Interviewer: The target is a transcription initiation protein from an unclassified Treponema, possibly just one domain of it.

Target sequence: MKYLLIIGHDDNFGPSQSLISRIMDWNEEMSERKILLDSNPLKPWIEAKTIRVRNGKPEVLPGSFSDSTEKISAYALVSCKSESEAISIACAHPMAMEAVIEVRPIWEDIAAM

Starting minibinder: MTPLEKKAALLFQKAKIAQDKHFYNSYLIVKKTRAIARLRAAGASGEDQKIIKRDKKEIKINEKLAEKYGKLYNKYYSQYEEVVAKINS

Computed backbone of the complex, before any changes:
Amino acid sequence: MKYLLIIGHDDNFGPSQSLISRIMDWNEEMSERKILLDSNPLKPWIEAKTIRVRNGKPEVLPGSFSDSTEKISAYALVSCKSESEAISIACAHPMAMEAVIEVRPIWEDIAAM
Amino acid sequence: MTPLEKKAALLFQKAKIAQDKHFYNSYLIVKKTRAIARLRAAGASGEDQKIIKRDKKEIKINEKLAEKYGKLYNKYYSQYEEVVAKINS
Repeated sequence: MKYLLIIGHDDNFGPSQSLISRIMDWNEEMSERKILLDSNPLKPWIEAKTIRVRNGKPEVLPGSFSDSTEKISAYALVSCKSESEAISIACAHPMAMEAVIEVRPIWEDIAAM
Repeated sequence: MTPLEKKAALLFQKAKIAQDKHFYNSYLIVKKTRAIARLRAAGASGEDQKIIKRDKKEIKINEKLAEKYGKLYNKYYSQYEEVVAKINS
């Protein structure tokens, strides 16, 4: 079963080299266990563009569409045996202690419809 | 927005950009340091020695940039906090 780990932090977050190294250790372990499918850091939310099309008219606004104080900064796509496993590996991710992770299940059956 | 609110928003934007440049350079330092360690553990060939030399030179550049942008972040964020305090006074 696939899950998207949505990794975020508030404006007071400053990652140390130690934290970065621990994240790379987590990535390596999850890849070796064939859990991690893909992961990247994202550029800051202020570089995002938010798109809406209303009545055939496109609107392109700078920034994120989210009002959350915790801004998305990375993602990890994982394949787990269960939601319990997805939560367990997210709890072990270094960003869970220093910031926040959302575990979002992926609809895998939607492509068969 | 008021002039003070516009100033706070600009300082916040500058702080965030500096923070992300600090992160990017810190990430490159860690990545290259780990790559060097792996090459050495594997018995580093003559071609590997060229890669190690290049990566060490690049790490020195990334260290200078990470320090620069870390200081810029602290500066802009402190200025942002001062402006927010004036808005809230």

Designer: Every structure and binding effect here is predicted by computer, not measured.

Interviewer: What happens with Phe12 to Ser, Lys31 to Glu and Arg38 to Phe in the binder?

Designer: The mutant ranks far lower than the starting design, which remains the incumbent. Phe12 originally rests against target Asp11, Lys31 grazes target Met24, and Arg38 forms a salt bridge with target Glu28. Phenylalanine cannot supply that charge, but the mutant has no reliable placement, so its contacts are unknown.

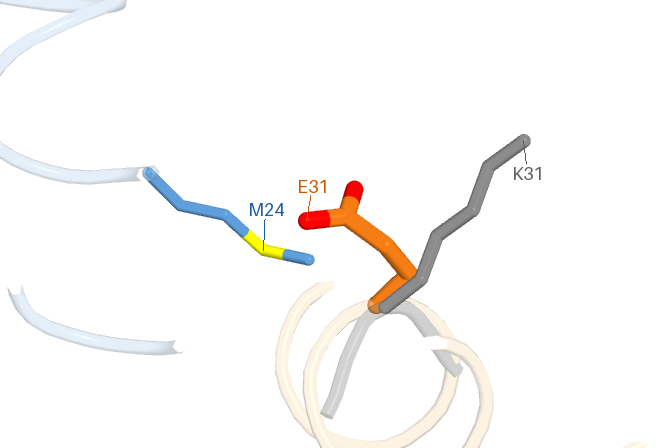
Lys31 to Glu near target Met24, overlaid on the earlier pose, with old side chains gray, new ones orange and target residues blue. Each close-up shows one of several predicted models, with close polar atoms joined by dashes; the discussion ignores those that don't recur across predictions.

Interviewer: And Phe12 to Met, Asp20 to Glu and Arg34 to Asn?

Designer: Predicted affinity decreases sharply, and the binding position is uncertain. In the incumbent, Arg34 hydrogen-bonds to target Ser21, lies against Met24 and pairs with Asp25 and Glu28. Short, neutral asparagine probably cannot sustain that network, though the other replacements may contribute.

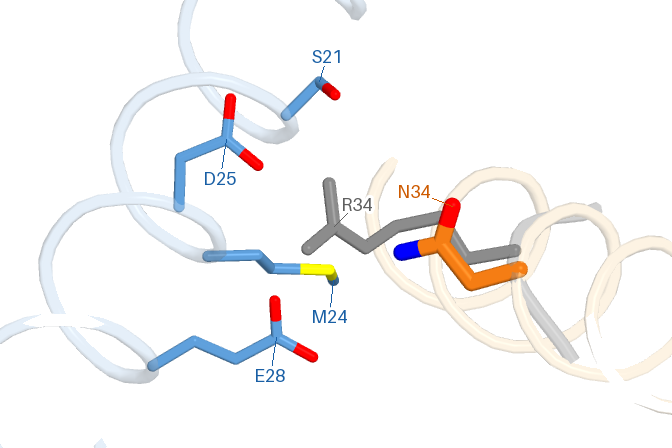
Arg34 to Asn, overlaid on the earlier pose, with target Ser21, Met24, Asp25 and Glu28.

Interviewer: What about Asp20 to Glu with Phe23 to Tyr?

Designer: This mutant is predicted to bind better and becomes the incumbent. The longer Glu20 keeps its contact with target Pro44 and reaches Lys43 for a salt bridge, despite the like charge of nearby Glu47. Tyr23 retains target Pro15 and Ile20 but loses Pro41, while Phe12 gains target Ile46. The bridge may help, but neither replacement is isolated.

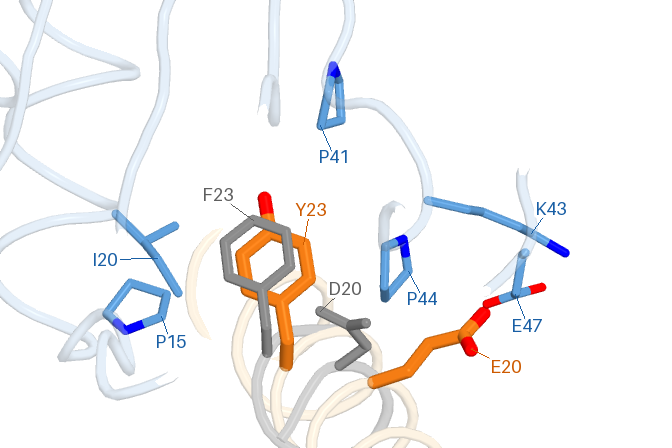
Phe23 to Tyr and Asp20 to Glu, with target Pro15, Ile20, Pro41, Lys43, Pro44 and Glu47.

Interviewer: How do Tyr27 to Met and Lys31 to Gln fare?

Designer: They are predicted to destabilize the complex greatly. Tyr27 lies against target Met24, whereas Met27 meets target Pro41 and Gln31 takes up contact with Met24. Losing the broad aromatic ring may matter, but the contacts alone don't explain so large a drop.

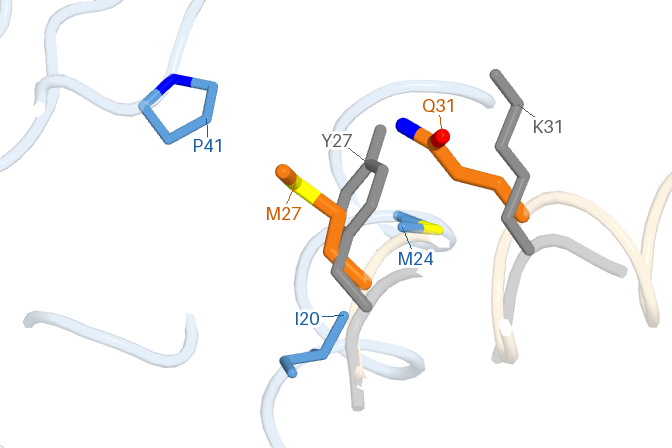
Tyr27 to Met and Lys31 to Gln, with target Ile20, Met24 and Pro41.

Interviewer: Phe12 to Val, Val30 to Leu and Lys31 to Glu?

Designer: That mutant ranks much lower, with no dependable pose. Val30 nestles among target Gln17, Ile20, Ser21 and Met24, where leucine might be too bulky. Valine at 12 would also offer less surface to target Asp11, Trp45 and Ile46.

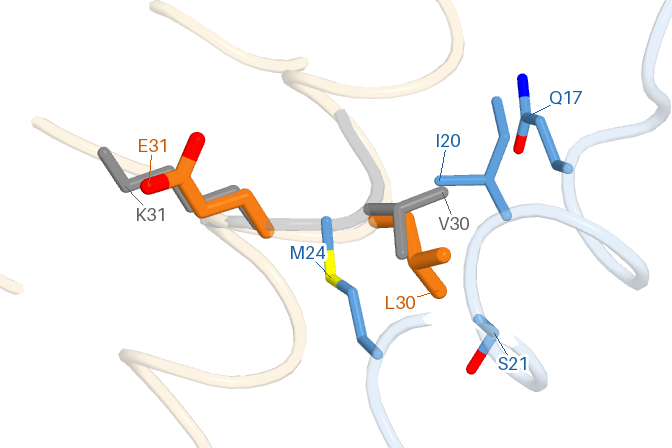
Val30 to Leu and Lys31 to Glu, overlaid on the earlier pose, with target Gln17, Ile20, Ser21 and Met24.

Interviewer: What comes of Phe12 to Leu, Lys16 to Asn and, on the second helix, Tyr73 to Arg?

Designer: Predicted affinity decreases. Leu12 keeps target Asp11 but loses Trp45 and Ile46. Asn16 gives up lysine's salt bridge to target Asp11, and Arg73, like the tyrosine, only skims the surface. Binder Gln19 also loses its hydrogen bond to the backbone of target Phe13.

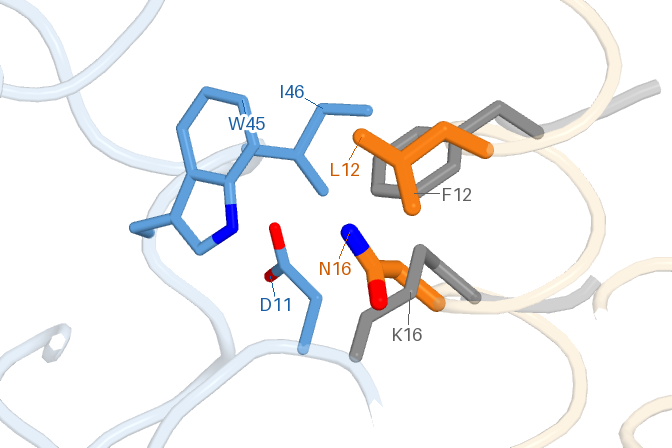
Lys16 to Asn and Phe12 to Leu, with target Asp11, Trp45 and Ile46.

Interviewer: And Phe12 to Tyr, Gln19 to Leu and Tyr77 to Phe?

Designer: The mutant is predicted to bind far worse. Tyr12 gains a hydrogen bond to target Asp11 but loses Trp45. The other replacements remove polar groups, ending the hydrogen bonds from Gln19 to target Phe13 and from Tyr77 to target Asn12. Neither new side chain finds a lasting contact to compensate.

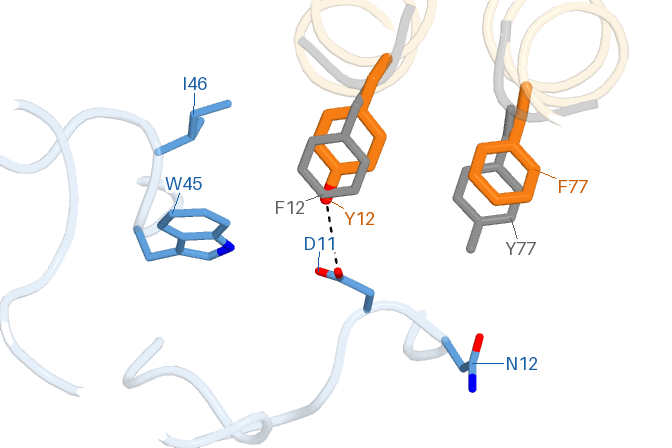
Phe12 to Tyr and Tyr77 to Phe, with target Asp11, Asn12, Trp45 and Ile46.

Interviewer: How about Lys14 to Leu, Glu20 to Asp and Ser26 to Asn?

Designer: It ranks far lower and cannot be placed reliably. Shortening Glu20 probably forfeits the bridge to target Lys43, yet the starting design tolerates aspartate there. Lys14 has no persistent contact and Ser26 only brushes the target, so the cause is unclear.

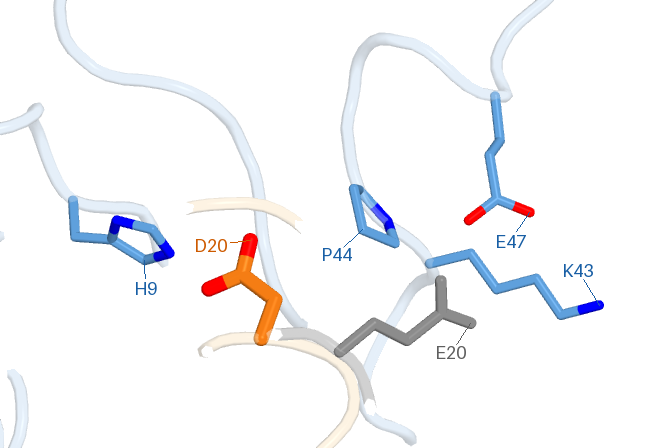
Glu20 to Asp, with target His9, Lys43, Pro44 and Glu47.

Interviewer: Gln19 to Glu, Glu20 to Gln and Arg34 to Asp?

Designer: Predicted affinity decreases steeply, and the pose is unresolved. Neutral Gln20 cannot form a salt bridge, Glu19 lacks the amide that can donate a hydrogen bond, and Asp34 would face acidic target Asp25 and Glu28, likely repelling them.

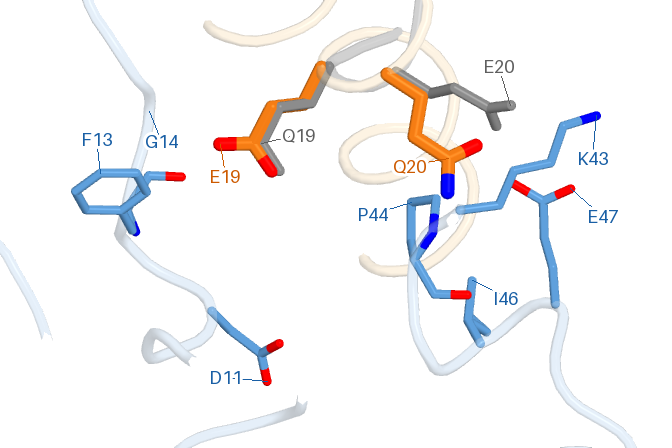
Glu20 to Gln and Gln19 to Glu, overlaid on the earlier pose, with target Asp11, Phe13, Lys43 and Glu47.

Interviewer: What do Leu10 to Lys and Tyr23 to Phe do?

Designer: The mutant is predicted to bind worse. Position 10 stays out of the interface, while Phe23 adds target Leu19 to Pro15 and Ile20. The binder shifts: Phe12 loses target Trp45 and Ile46, and Lys16 trades its salt bridge for a hydrogen bond to target Phe13. New contacts from binder Ile17 and Tyr24 apparently don't compensate.

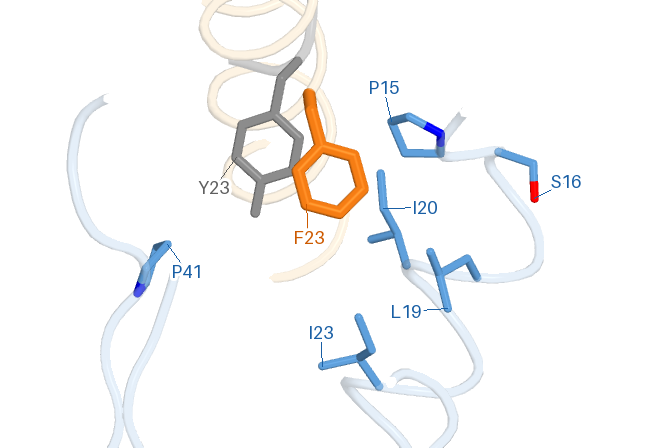
Tyr23 to Phe, with target Pro15, Leu19, Ile20, Ile23 and Pro41.

Interviewer: And Tyr27 to Leu, Arg34 to Tyr and Tyr77 to Asp?

Designer: These are predicted to destabilize the complex severely, leaving no trustworthy pose. They remove the ring lying against target Met24, the charge pairing with Asp25 and Glu28, and the hydroxyl bonding to Asn12. Any of those losses could matter.

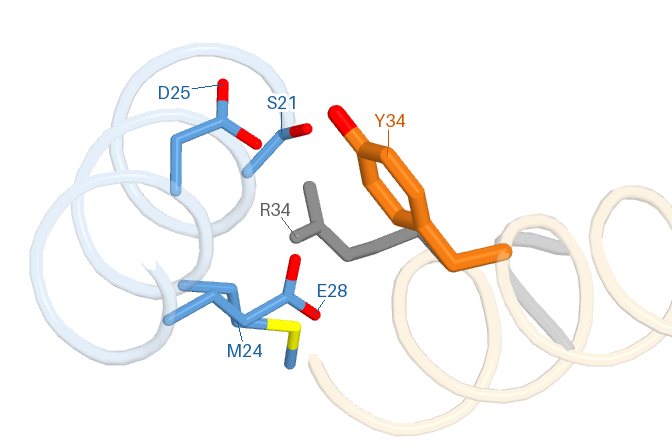
Arg34 to Tyr, overlaid on the earlier pose, with target Ser21, Met24, Asp25 and Glu28.

Interviewer: What if Arg34 to Tyr comes with Gln13 to Asn?

Designer: The mutant ranks far lower. The binder takes a different pose, with Tyr34 against target Ile20 and Met24 and arginine's salt bridges and hydrogen bonds gone. The shorter Asn13 loses target Ile46. Hydrophobic contact seems a poor substitute for charge at 34.

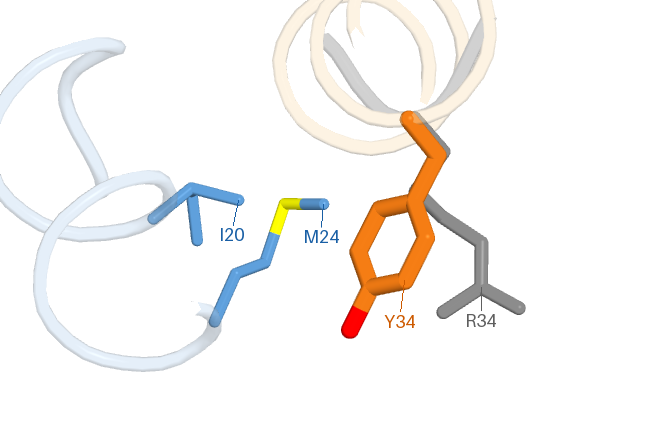
Arg34 to Tyr, with the old binder overlaid on the new pose, beside target Ile20 and Met24.

Interviewer: Phe12 to Trp, Glu20 to Arg and Arg34 to Tyr?

Designer: Binding is predicted to be much worse, and the placement is doubtful. Besides the lost charge at 34, Arg20 would bring a positive charge near target Lys43, and Trp12 needs more room than phenylalanine.

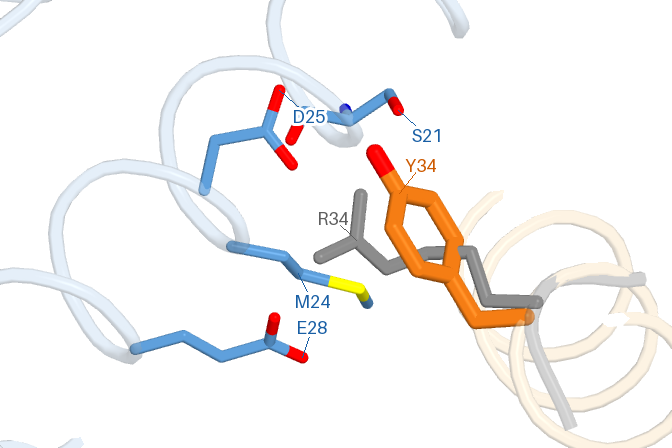
Arg34 to Tyr, overlaid on the earlier pose, near target Ser21, Met24, Asp25 and Glu28.

Interviewer: How does Lys16 to Tyr with Ser26 to Thr compare?

Designer: Predicted affinity decreases. Tyr16 lies against target Pro44, Ile46 and Glu47, hydrogen-bonding to the last, and Thr26 firms up contact with target Gln17 and Ile20. However, the salt bridges to target Asp11 and Lys43 both disappear, which may outweigh those gains.

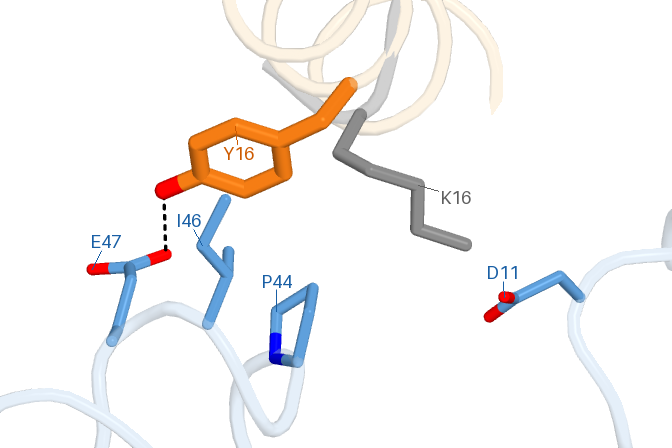
Lys16 to Tyr, with target Asp11, Pro44, Ile46 and Glu47.

Interviewer: What about Lys21 to Tyr, Tyr23 to Phe and Tyr24 to Trp?

Designer: The mutant is predicted to bind far better and becomes the incumbent. Positions 21 and 24 previously had no stable contact. Now Tyr21 lies against target Pro44 and hydrogen-bonds to Glu47, while Trp24 covers target Pro41, Ser73 and Ala74. Phe23 sits among target Phe13, Pro15, Leu19 and Ile20.

The binder shifts, bringing Ile17 onto target Ile46, at the cost of Lys16's salt bridge and some Phe12 contacts. Since Phe23 and similar changes also appear in the lower-ranking mutant with Lys10, the new rings at 21 and 24 probably drive the gain, though neither is isolated.

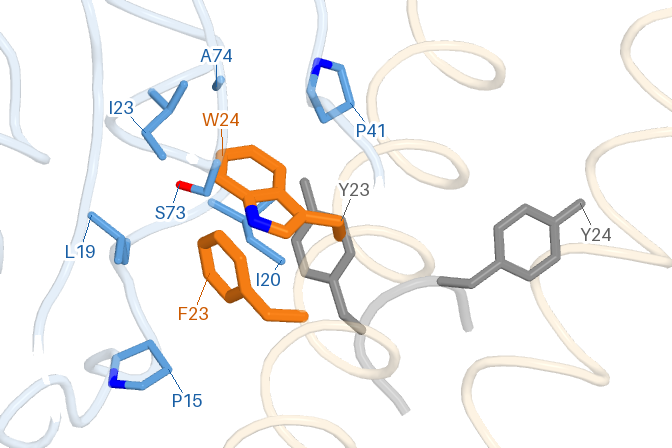
Tyr23 to Phe and Tyr24 to Trp, with target Pro15, Leu19, Ile20, Pro41, Ser73 and Ala74.

Interviewer: And Ile17 to Val with Arg34 to Lys?

Designer: Predicted affinity is essentially unchanged, so the incumbent stays. The smaller Val17 only grazes target Trp45 and Ile46. Lys34 keeps target Met24 and the bridge to Glu28, losing the one to Asp25. This suggests that positive charge matters more than arginine itself.

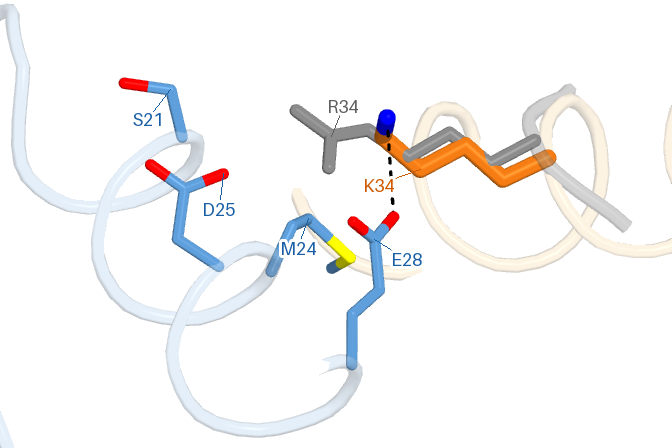
Arg34 to Lys, with target Ser21, Met24, Asp25 and Glu28.

Interviewer: Which design is best overall?

Designer: The one carrying Asp20 to Glu, Lys21 to Tyr and Tyr24 to Trp, with Phe23 restored. It ranks far higher than the start, and its interface is confidently predicted.

Its sequence is: MTPLEKKAALLFQKAKIAQEYHFWNSYLIVKKTRAIARLRAAGASGEDQKIIKRDKKEIKINEKLAEKYGKLYNKYYSQYEEVVAKINS

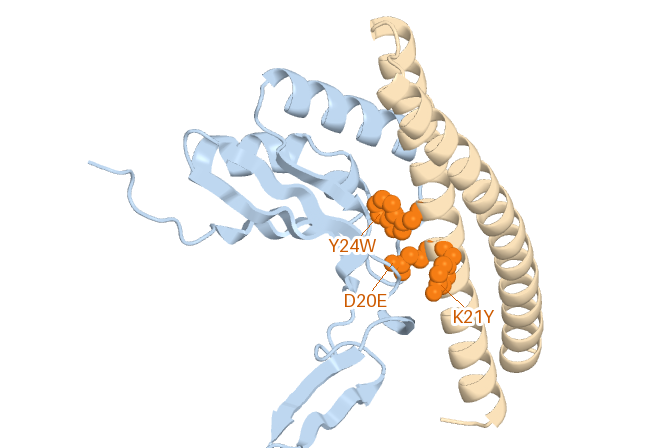
The whole final complex, target pale blue and binder pale orange, with side chains that differ from the start as orange spheres.

Interviewer: What does this target want from a binder?

Designer: The predictions favor an aromatic face on the first helix: Tyr21 against target Pro44 and Glu47, Phe23 in the hydrophobic patch around target Pro15 and Ile20, Trp24 over target Pro41, and Tyr27 against target Met24, with compact Val30 alongside. Binder Glu20 suits the spot by target Pro44, where it ends up hydrogen-bonding to His9.

At one end, they favor Phe12 and Lys16 near target Asp11. At the other, they favor arginine or lysine at 34, plus Arg38, facing the target's acidic Asp25 and Glu28. They argue against a neutral or acidic residue at 34, losing the ring at 27 and stripping polar groups from 19 and 77, although each of those warnings comes from combined replacements.